Interviewer: The target is the copper-sensing transcriptional repressor CsoR from Dehalococcoides: MSKKHTHKQTRSVINRLSRIEGHIRAIKSMLEEERPCPEILIQLAAVKSAITKASRLVLEDHMESCLYQATKANAPEKEWENLKEALGKYVM

The starting binder is a nanobody: QVQLQESGGGLVQAGGSLRLSCAASGSISNVLYMTWYRQAPGKQREWVATMVINGLTIYASSVEGRFTLSRDNAKNTVYLQMNSLKPEDTAVYYCNLETGSSDYWGQGTQVTVSS

Here is the predicted structure of the unmutated complex.
Amino acid sequence: MSKKHTHKQTRSVINRLSRIEGHIRAIKSMLEEERPCPEILIQLAAVKSAITKASRLVLEDHMESCLYQATKANAPEKEWENLKEALGKYVM
Amino acid sequence: QVQLQESGGGLVQAGGSLRLSCAASGSISNVLYMTWYRQAPGKQREWVATMVINGLTIYASSVEGRFTLSRDNAKNTVYLQMNSLKPEDTAVYYCNLETGSSDYWGQGTQVTVSS
Repeated sequence: MSKKHTHKQTRSVINRLSRIEGHIRAIKSMLEEERPCPEILIQLAAVKSAITKASRLVLEDHMESCLYQATKANAPEKEWENLKEALGKYVM
Repeated sequence: QVQLQESGGGLVQAGGSLRLSCAASGSISNVLYMTWYRQAPGKQREWVATMVINGLTIYASSVEGRFTLSRDNAKNTVYLQMNSLKPEDTAVYYCNLETGSSDYWGQGTQVTVSS
């Protein structure tokens, strides 16, 4: 029997977060070096985009897990509510 | 569509150097990151180094000071200069290009550092 699915994107998300962490560290150094504000803002915008992409991967993985559990559960309405709650937090 | 070609891997003795190349072809726009990852046998893939928008370079702590990224804009190629190589740097190295919407991966190039 194949193993119960866990979050398949976990390693990818961790690697993306590691890269984001390094990027933020570099931005802190740029600030200490008094780099111009436009240069800082470009890097912050890139970090924001990278976080959004990591969040999409987490949400997609959660949605797959919820759909999988719903096909196996007697109460698929509960798994649907879990998904709606997660989507609300992501959009907020 | 973007295609990535990695090269420059090989066998080297500890303390030695190698230069990896990642050449990108195709329509390249909205590049956020050009990244090197590596994966040793039996280990998880890990982030190594990234060139970010406008040329800022960032490194994992395990390679900082030893590895250096550079770019040849005319050839759309990013280079990873690996100096002071250690046996623990042995891995398949992968190039990754991330845009706002898509990921592209190279095939990987083997780096083997003997003691």

Designer: All structures and outcomes here come from a prediction model, so real binding may differ.

Interviewer: Numbering each chain sequentially, binder Tyr33 touches target Arg19, His23 and Ala50, hydrogen-bonding to the histidine. Binder Val52 and Ile58 also meet that histidine, and Ile58 covers target Gly22. Do Y33F, V52I and I58L together push affinity up or down?

Designer: Far down, in the prediction, so we keep the starting design. No reliable binding arrangement emerges, which leaves no contacts to show which swap is responsible.

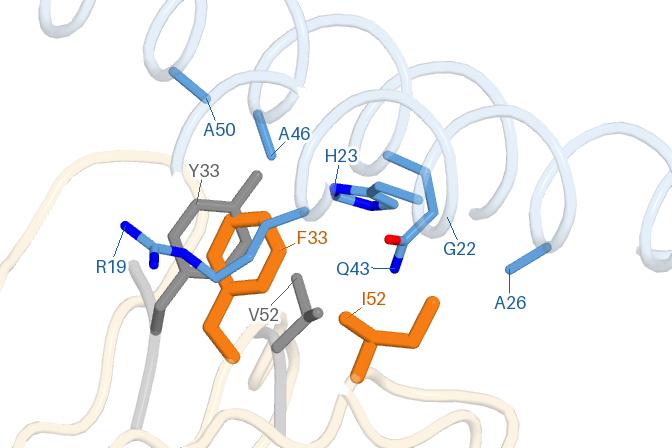
Y33F and V52I near target Arg19, His23 and Ala50, with old side chains gray, new ones orange and target residues blue. In every panel, a dashed line is a polar contact in that particular model; a bond that most other predictions lack is treated as absent in the text.

Interviewer: The backbone of binder Ser102 hydrogen-bonds to target Lys53. Does S102R make it bind better?

Designer: No, predicted binding stays about the same, and the swap is dropped. The arginine only grazes that lysine, so its extra length seems to add little.

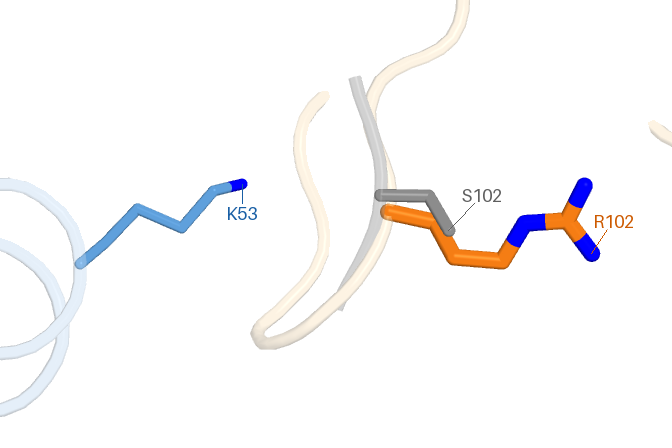
S102R beside target Lys53.

Interviewer: Binder Glu98, in CDR3, forms salt bridges with target Arg16, Arg19 and Lys53. What happens with E98R?

Designer: Predicted binding falls sharply, so glutamate stays. The model cannot place the binder with confidence, probably because a positive side chain now faces a positive cluster that the glutamate's negative charge suits.

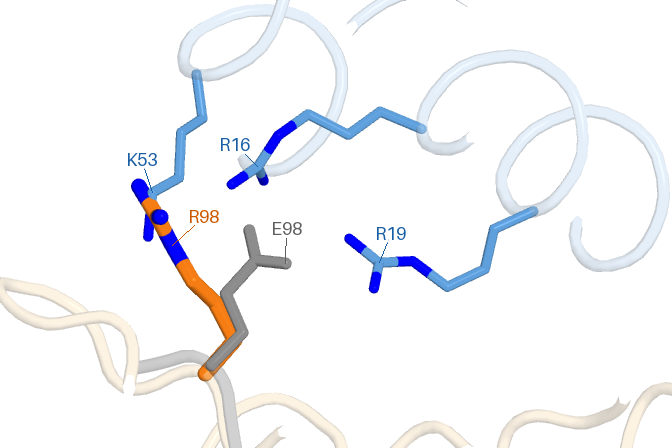
E98R with target Arg16, Arg19 and Lys53.

Interviewer: Binder Thr50, in CDR2, rests against target Arg19. Does T50L leave binding intact?

Designer: Yes, and predicted binding improves greatly, making this the best design so far. Leucine meets the same arginine, and its larger nonpolar surface probably fits the arginine's hydrocarbon stem better. Binder Thr35 now presses on that arginine too, binder Trp47 hydrogen-bonds to target Ser18, and binder Ile58 reaches target Ala26. Binder Tyr37 and Arg45 let go of target Asn15.

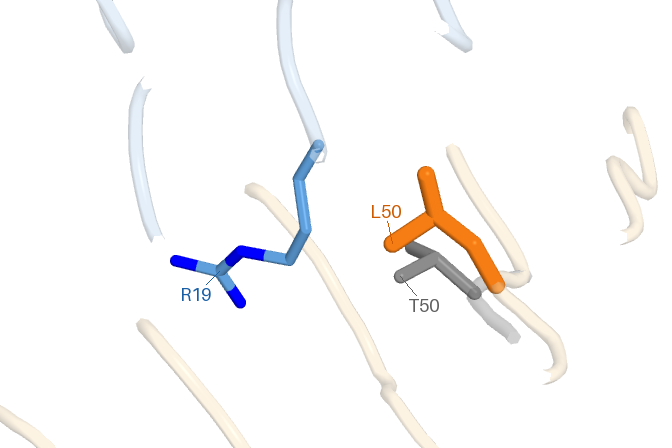
T50L beside target Arg19.

Interviewer: With T50L carried forward, binder Ile58 touches target Gly22, His23 and Ala26. Which way does I58V move affinity?

Designer: Neither way, the model suggests, so isoleucine stays. The shorter valine holds only target Gly22, but binder Leu56 takes over target Ala26, which may compensate.

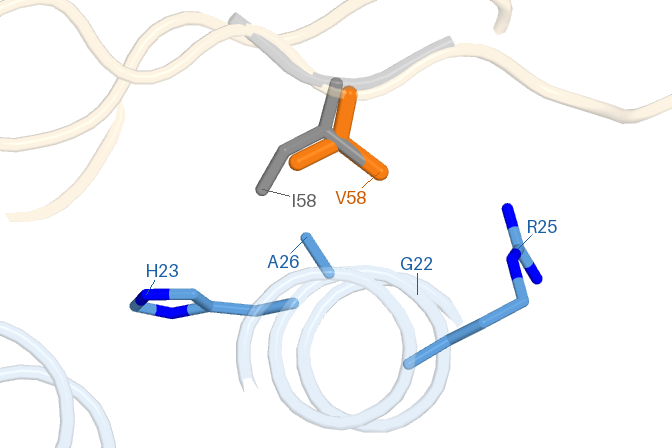
I58V near target Gly22, His23 and Ala26.

Interviewer: Binder Leu32 lies against target Ser49 and Lys53, while binder Tyr33 and Ile58 share target His23. Do L32V, Y33F and I58Y improve binding?

Designer: No, it is predicted to be far worse, and none is kept. There is no dependable complex to inspect. Tyrosine may be too bulky at binder position 58, but that swap isn't isolated.

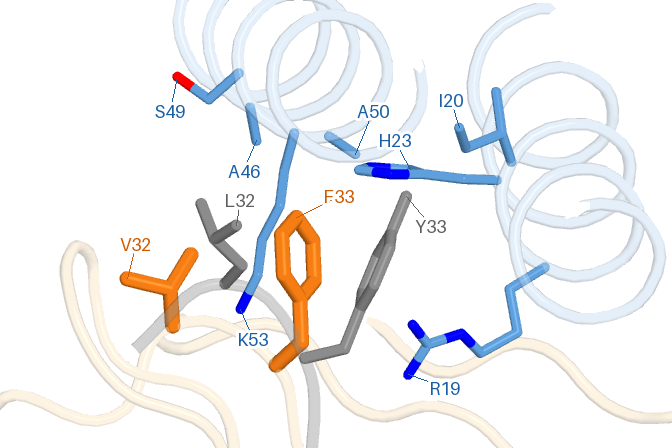
Y33F and L32V with target His23, Ser49 and Lys53.

Interviewer: Binder Glu98 bridges the positive cluster, binder Asp103 pairs with target Arg16 and Lys53, and binder Gly100 makes a backbone hydrogen bond to target Arg56. What follows from E98R, G100P and D103V?

Designer: A large drop in expected binding, so we discard them. The binder finds no convincing position. E98R does that alone, so any added cost of stiffening the loop with proline or removing another negative charge is hidden.

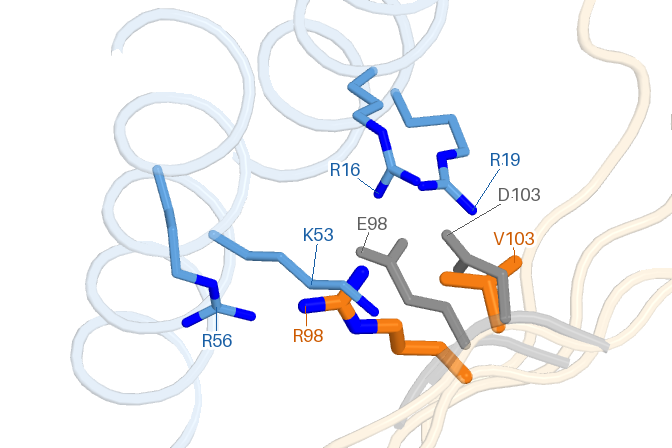
E98R and D103V with target Arg16, Arg19, Lys53 and Arg56.

Interviewer: Does binding survive L32N, I58L and G100R? The old residues touch, respectively, target Ser49 and Lys53, the patch around target Gly22, and target Arg56.

Designer: It is predicted to weaken, so these are left out. Binder Asn32 hydrogen-bonds to target Ser49, binder Leu58 holds only target His23, and the new arginine makes just glancing contact. Binder Glu98 loses its salt bridge to target Lys53, which may contribute.

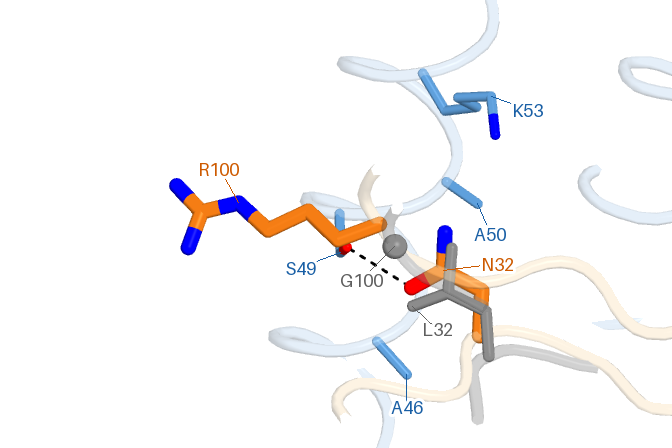
L32N and G100R near target Ser49 and Lys53.

Interviewer: Binder Leu50 meets target Arg19, binder Val52 meets target His23, and binder Asn54 brushes target Ile42 and Gln43. Do L50T, V52I and N54G raise or lower affinity?

Designer: They lower predicted affinity and aren't kept. Their own contacts change little, but the neighboring gains that come with T50L vanish and the old contacts with target Asn15 return. That suggests losing the leucine matters, though the other swaps may contribute.

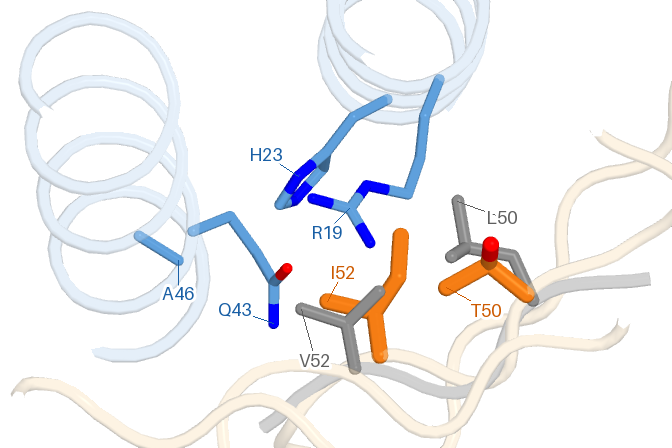
V52I and L50T near target Arg19 and His23.

Interviewer: Binder Tyr33 hydrogen-bonds to target His23, binder Asn54 skims target Ile42 and Gln43, and the backbone of binder Thr99 bonds to target Lys53. Is binding better with Y33F, N54G and T99R?

Designer: Yes, predicted binding goes up, and this becomes the best design so far. Phenylalanine, lacking the hydroxyl, gives up the hydrogen bond and settles against target Ala46 and Ala50. The glycine hardly reaches the target, and the arginine has no lasting contact. Binder Leu32, Val52 and Leu56 gain target Ala46, Gln43 and Ala26 respectively, while some contacts with target Arg19 and Ile42 go. Better nonpolar packing may outweigh those losses, but no single swap can be credited.

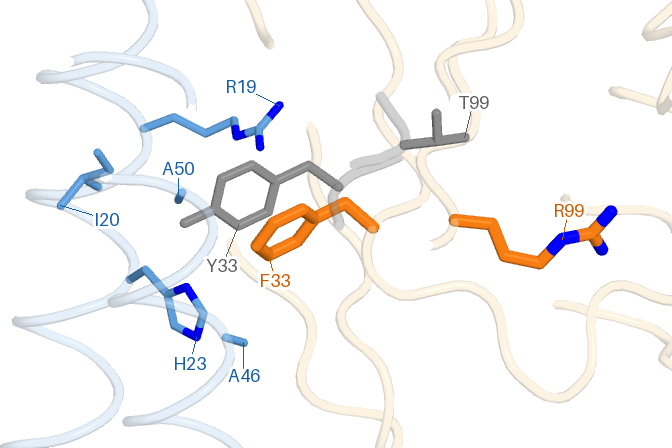
Y33F and T99R, with target His23, Ala46 and Ala50.

Interviewer: In that design, binder Thr57 and Ser101 have no stable target contact, and binder Ile58 covers target Gly22, His23 and Ala26. What happens with T57L, I58V and S101T?

Designer: Computed binding increases, so all three join the best design so far. Valine holds target Gly22 and His23, the other two still make no firm contact, and binder Phe33 gains target Arg19. Since I58V alone is about neutral in the earlier setting, the contacts don't clearly explain this gain.

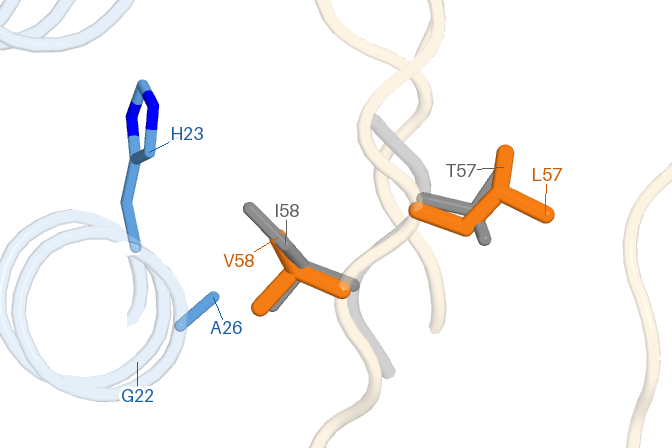
I58V and T57L, with target Gly22, His23 and Ala26.

Interviewer: Binder Ile53 bonds through its backbone to target Gln43, binder Val58 touches target Gly22 and His23, and binder Glu98 holds the positive cluster. Do I53K, V58L and E98D preserve binding?

Designer: No, they badly impair predicted binding and are set aside. The binder's placement becomes uncertain. Aspartate keeps the charge but may be too short to span the cluster, although either accompanying swap could be responsible.

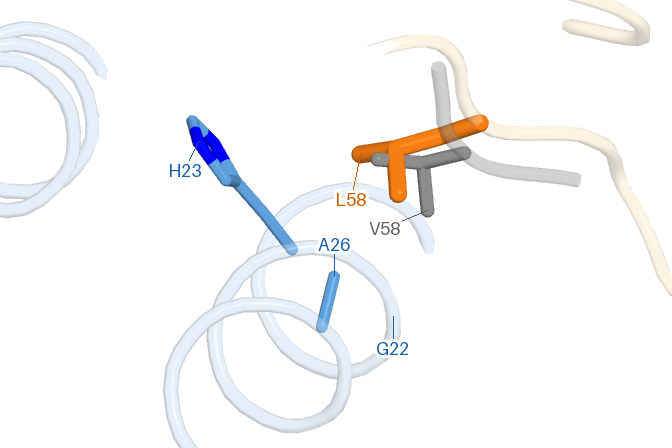
V58L near target Gly22, His23 and Ala26.

Interviewer: Binder Val52 touches target His23 and Gln43, with binder Val58 and Glu98 placed as before. Would you expect V52Q, V58N and E98Y to send affinity up or down?

Designer: Steeply down, by the model, so none carries forward. No trustworthy complex forms. Plausibly, polar amides suit the valines' packing sites poorly, and uncharged tyrosine cannot replace the salt bridges.

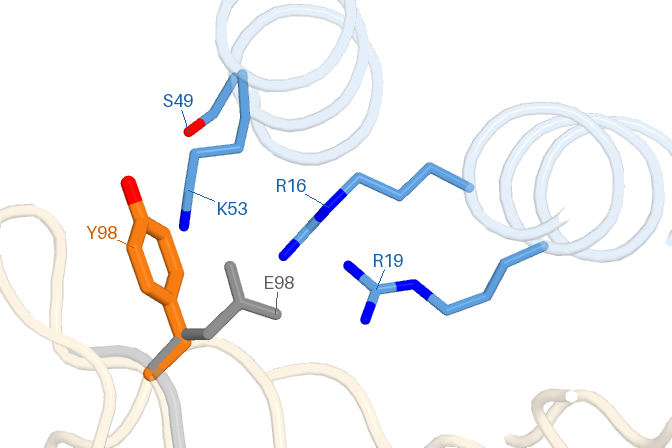
E98Y with target Arg16, Arg19 and Lys53.

Interviewer: Binder Phe33, in CDR1, now nestles among target Arg19, His23, Ala46 and Ala50. Does F33M strengthen binding?

Designer: No, it is predicted to bind worse, so phenylalanine stays. Methionine retains only target Ala46, and binder Glu98 loses its salt bridge to target Arg16. Being nonpolar seems insufficient here: a flat ring probably fills the space better than a flexible chain.

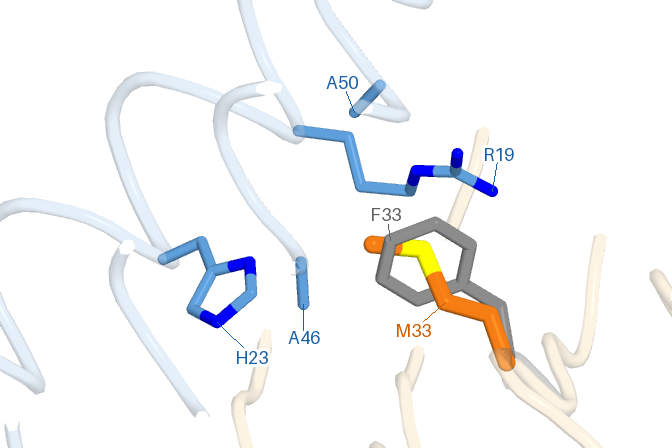
F33M among target Arg19, His23, Ala46 and Ala50.

Interviewer: Binder Phe33 and Leu50 both lean on target Arg19 and His23, and binder Ile53 has its backbone bond to target Gln43. What do F33R, L50I and I53V do?

Designer: Modelled binding decreases greatly, and we drop them. Without a credible structure I can only infer that arginine is repelled by target Arg19, while isoleucine, branching nearer the backbone, may fit differently from leucine.

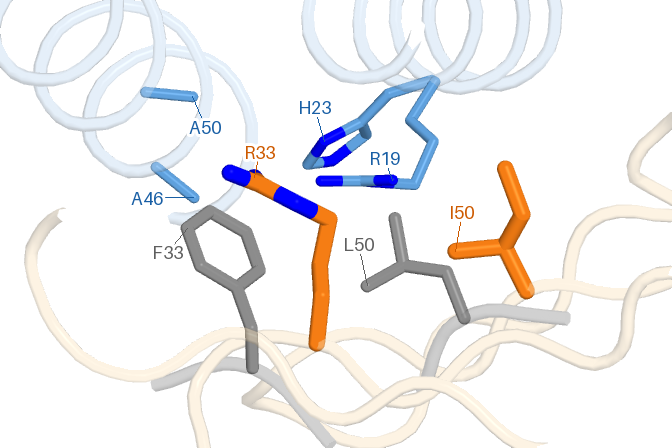
F33R and L50I near target Arg19 and His23.

Interviewer: Binder Leu32 touches target Ala46, binder Leu50 meets target Arg19 and His23, and binder Glu98 has its salt bridges. Does binding hold up under L32V, L50I and E98K?

Designer: No, it suffers severely in the prediction, so these go too. The model settles on no clear arrangement. Lysine reverses the charge as E98R does, a likely cause, though the leucine swaps aren't tested separately.

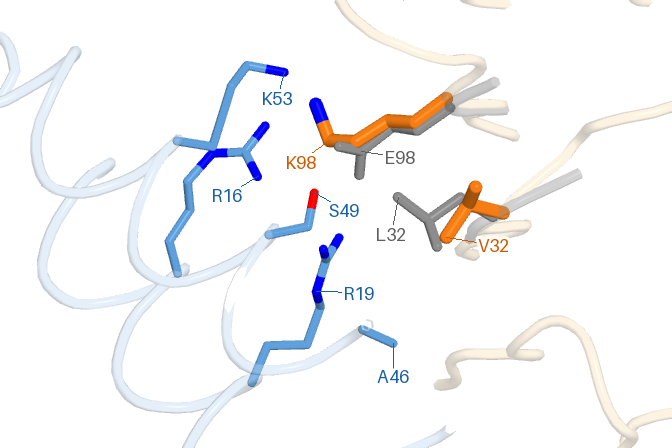
E98K and L32V with target Arg16, Arg19, Ala46 and Lys53.

Interviewer: Binder Asp103 now only brushes target Lys53. Does D103N shift affinity either way?

Designer: Predicted affinity hardly moves, and aspartate stays. Asparagine grazes target Arg16, binder Gly100 gains a backbone bond to target Lys53, and binder Phe33 slips off target His23. This negative charge appears dispensable in the present design.

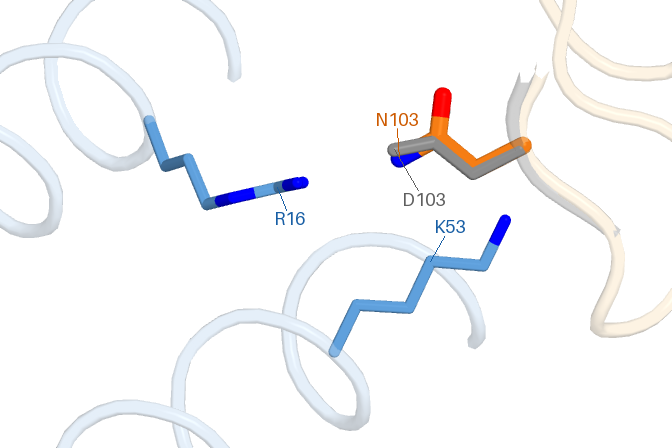
D103N near target Arg16 and Lys53.

Interviewer: Back to binder Phe33, set against target Arg19, His23, Ala46 and Ala50. Does F33Q help binding?

Designer: No, predicted binding is far worse, so the ring remains. Glutamine scarcely reaches target Arg19 and His23, and binder Leu32 loses target Ala46, though binder Arg45 regains its backbone bond to target Asn15. A polar amide is probably a poor partner for the alanines' methyl groups.

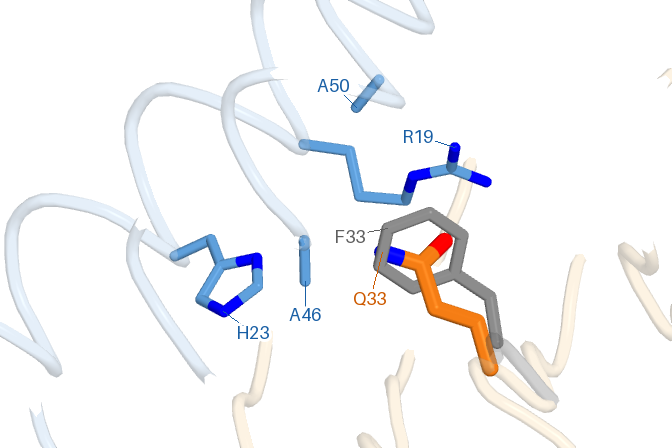
F33Q among target Arg19, His23, Ala46 and Ala50.

Interviewer: Suppose F33Q, at that same site, comes with V58E and D103Y. Binder Val58 covers target Gly22 and His23, and binder Asp103 skims target Lys53. What happens?

Designer: Expected binding drops heavily, and none is adopted. The binder has no well-defined position. F33Q is very damaging alone, so the effects of the other swaps can't be separated.

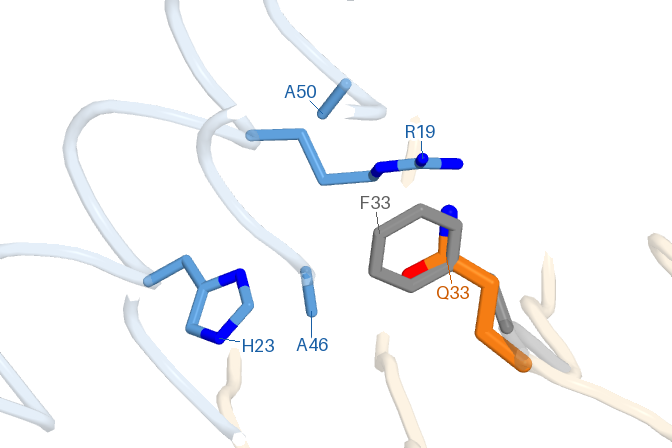
F33Q with target Arg19, His23, Ala46 and Ala50.

Interviewer: Which design comes out best overall?

Designer: The one carrying Y33F, T50L, N54G, T57L, I58V, T99R and S101T. It has a confidently modelled interface and is predicted to bind far better than the start: QVQLQESGGGLVQAGGSLRLSCAASGSISNVLFMTWYRQAPGKQREWVALMVIGGLLVYASSVEGRFTLSRDNAKNTVYLQMNSLKPEDTAVYYCNLERGTSDYWGQGTQVTVSS

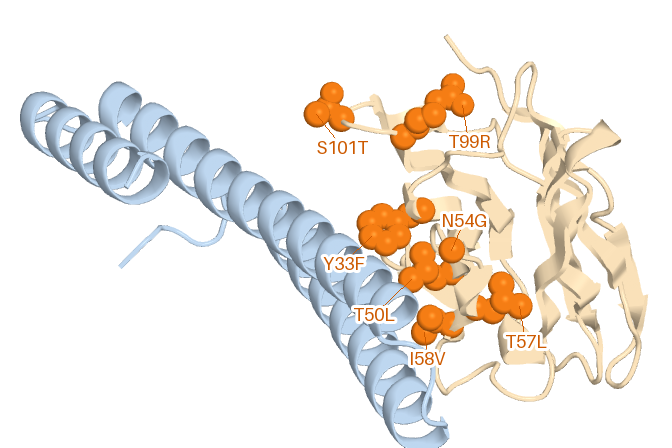
The final complex, with the target pale blue, the binder pale orange and side chains that differ from the start as orange spheres.

Interviewer: So what does this target want from a binder?

Designer: The predictions favor a well-placed negative charge beside close nonpolar packing on the target's helices. Binder Glu98 supplies the charge, bridging target Arg16, Arg19 and Lys53. Binder position 33 favors an aromatic ring, with phenylalanine covering target Arg19, His23, Ala46 and Ala50. Leucine at binder position 50, against target Arg19 and His23, is the clearest single gain.

Around them, binder Leu32, Val52, Leu56 and Val58 provide nonpolar contact, with isoleucine also acceptable at 58. Binder Thr35 and Tyr37 hydrogen-bond to target Arg19, and binder Trp47 to target Asn15 and Ser18, though no swap tests them.

The predictions argue against a positive charge at binder position 98, and every design replacing that glutamate fares far worse. They also disfavor trading the ring at 33 for a flexible chain, especially a polar one. Designs with leucine, tyrosine, asparagine or glutamate at 58 all lose ground, but always alongside other swaps, so that warning is less certain.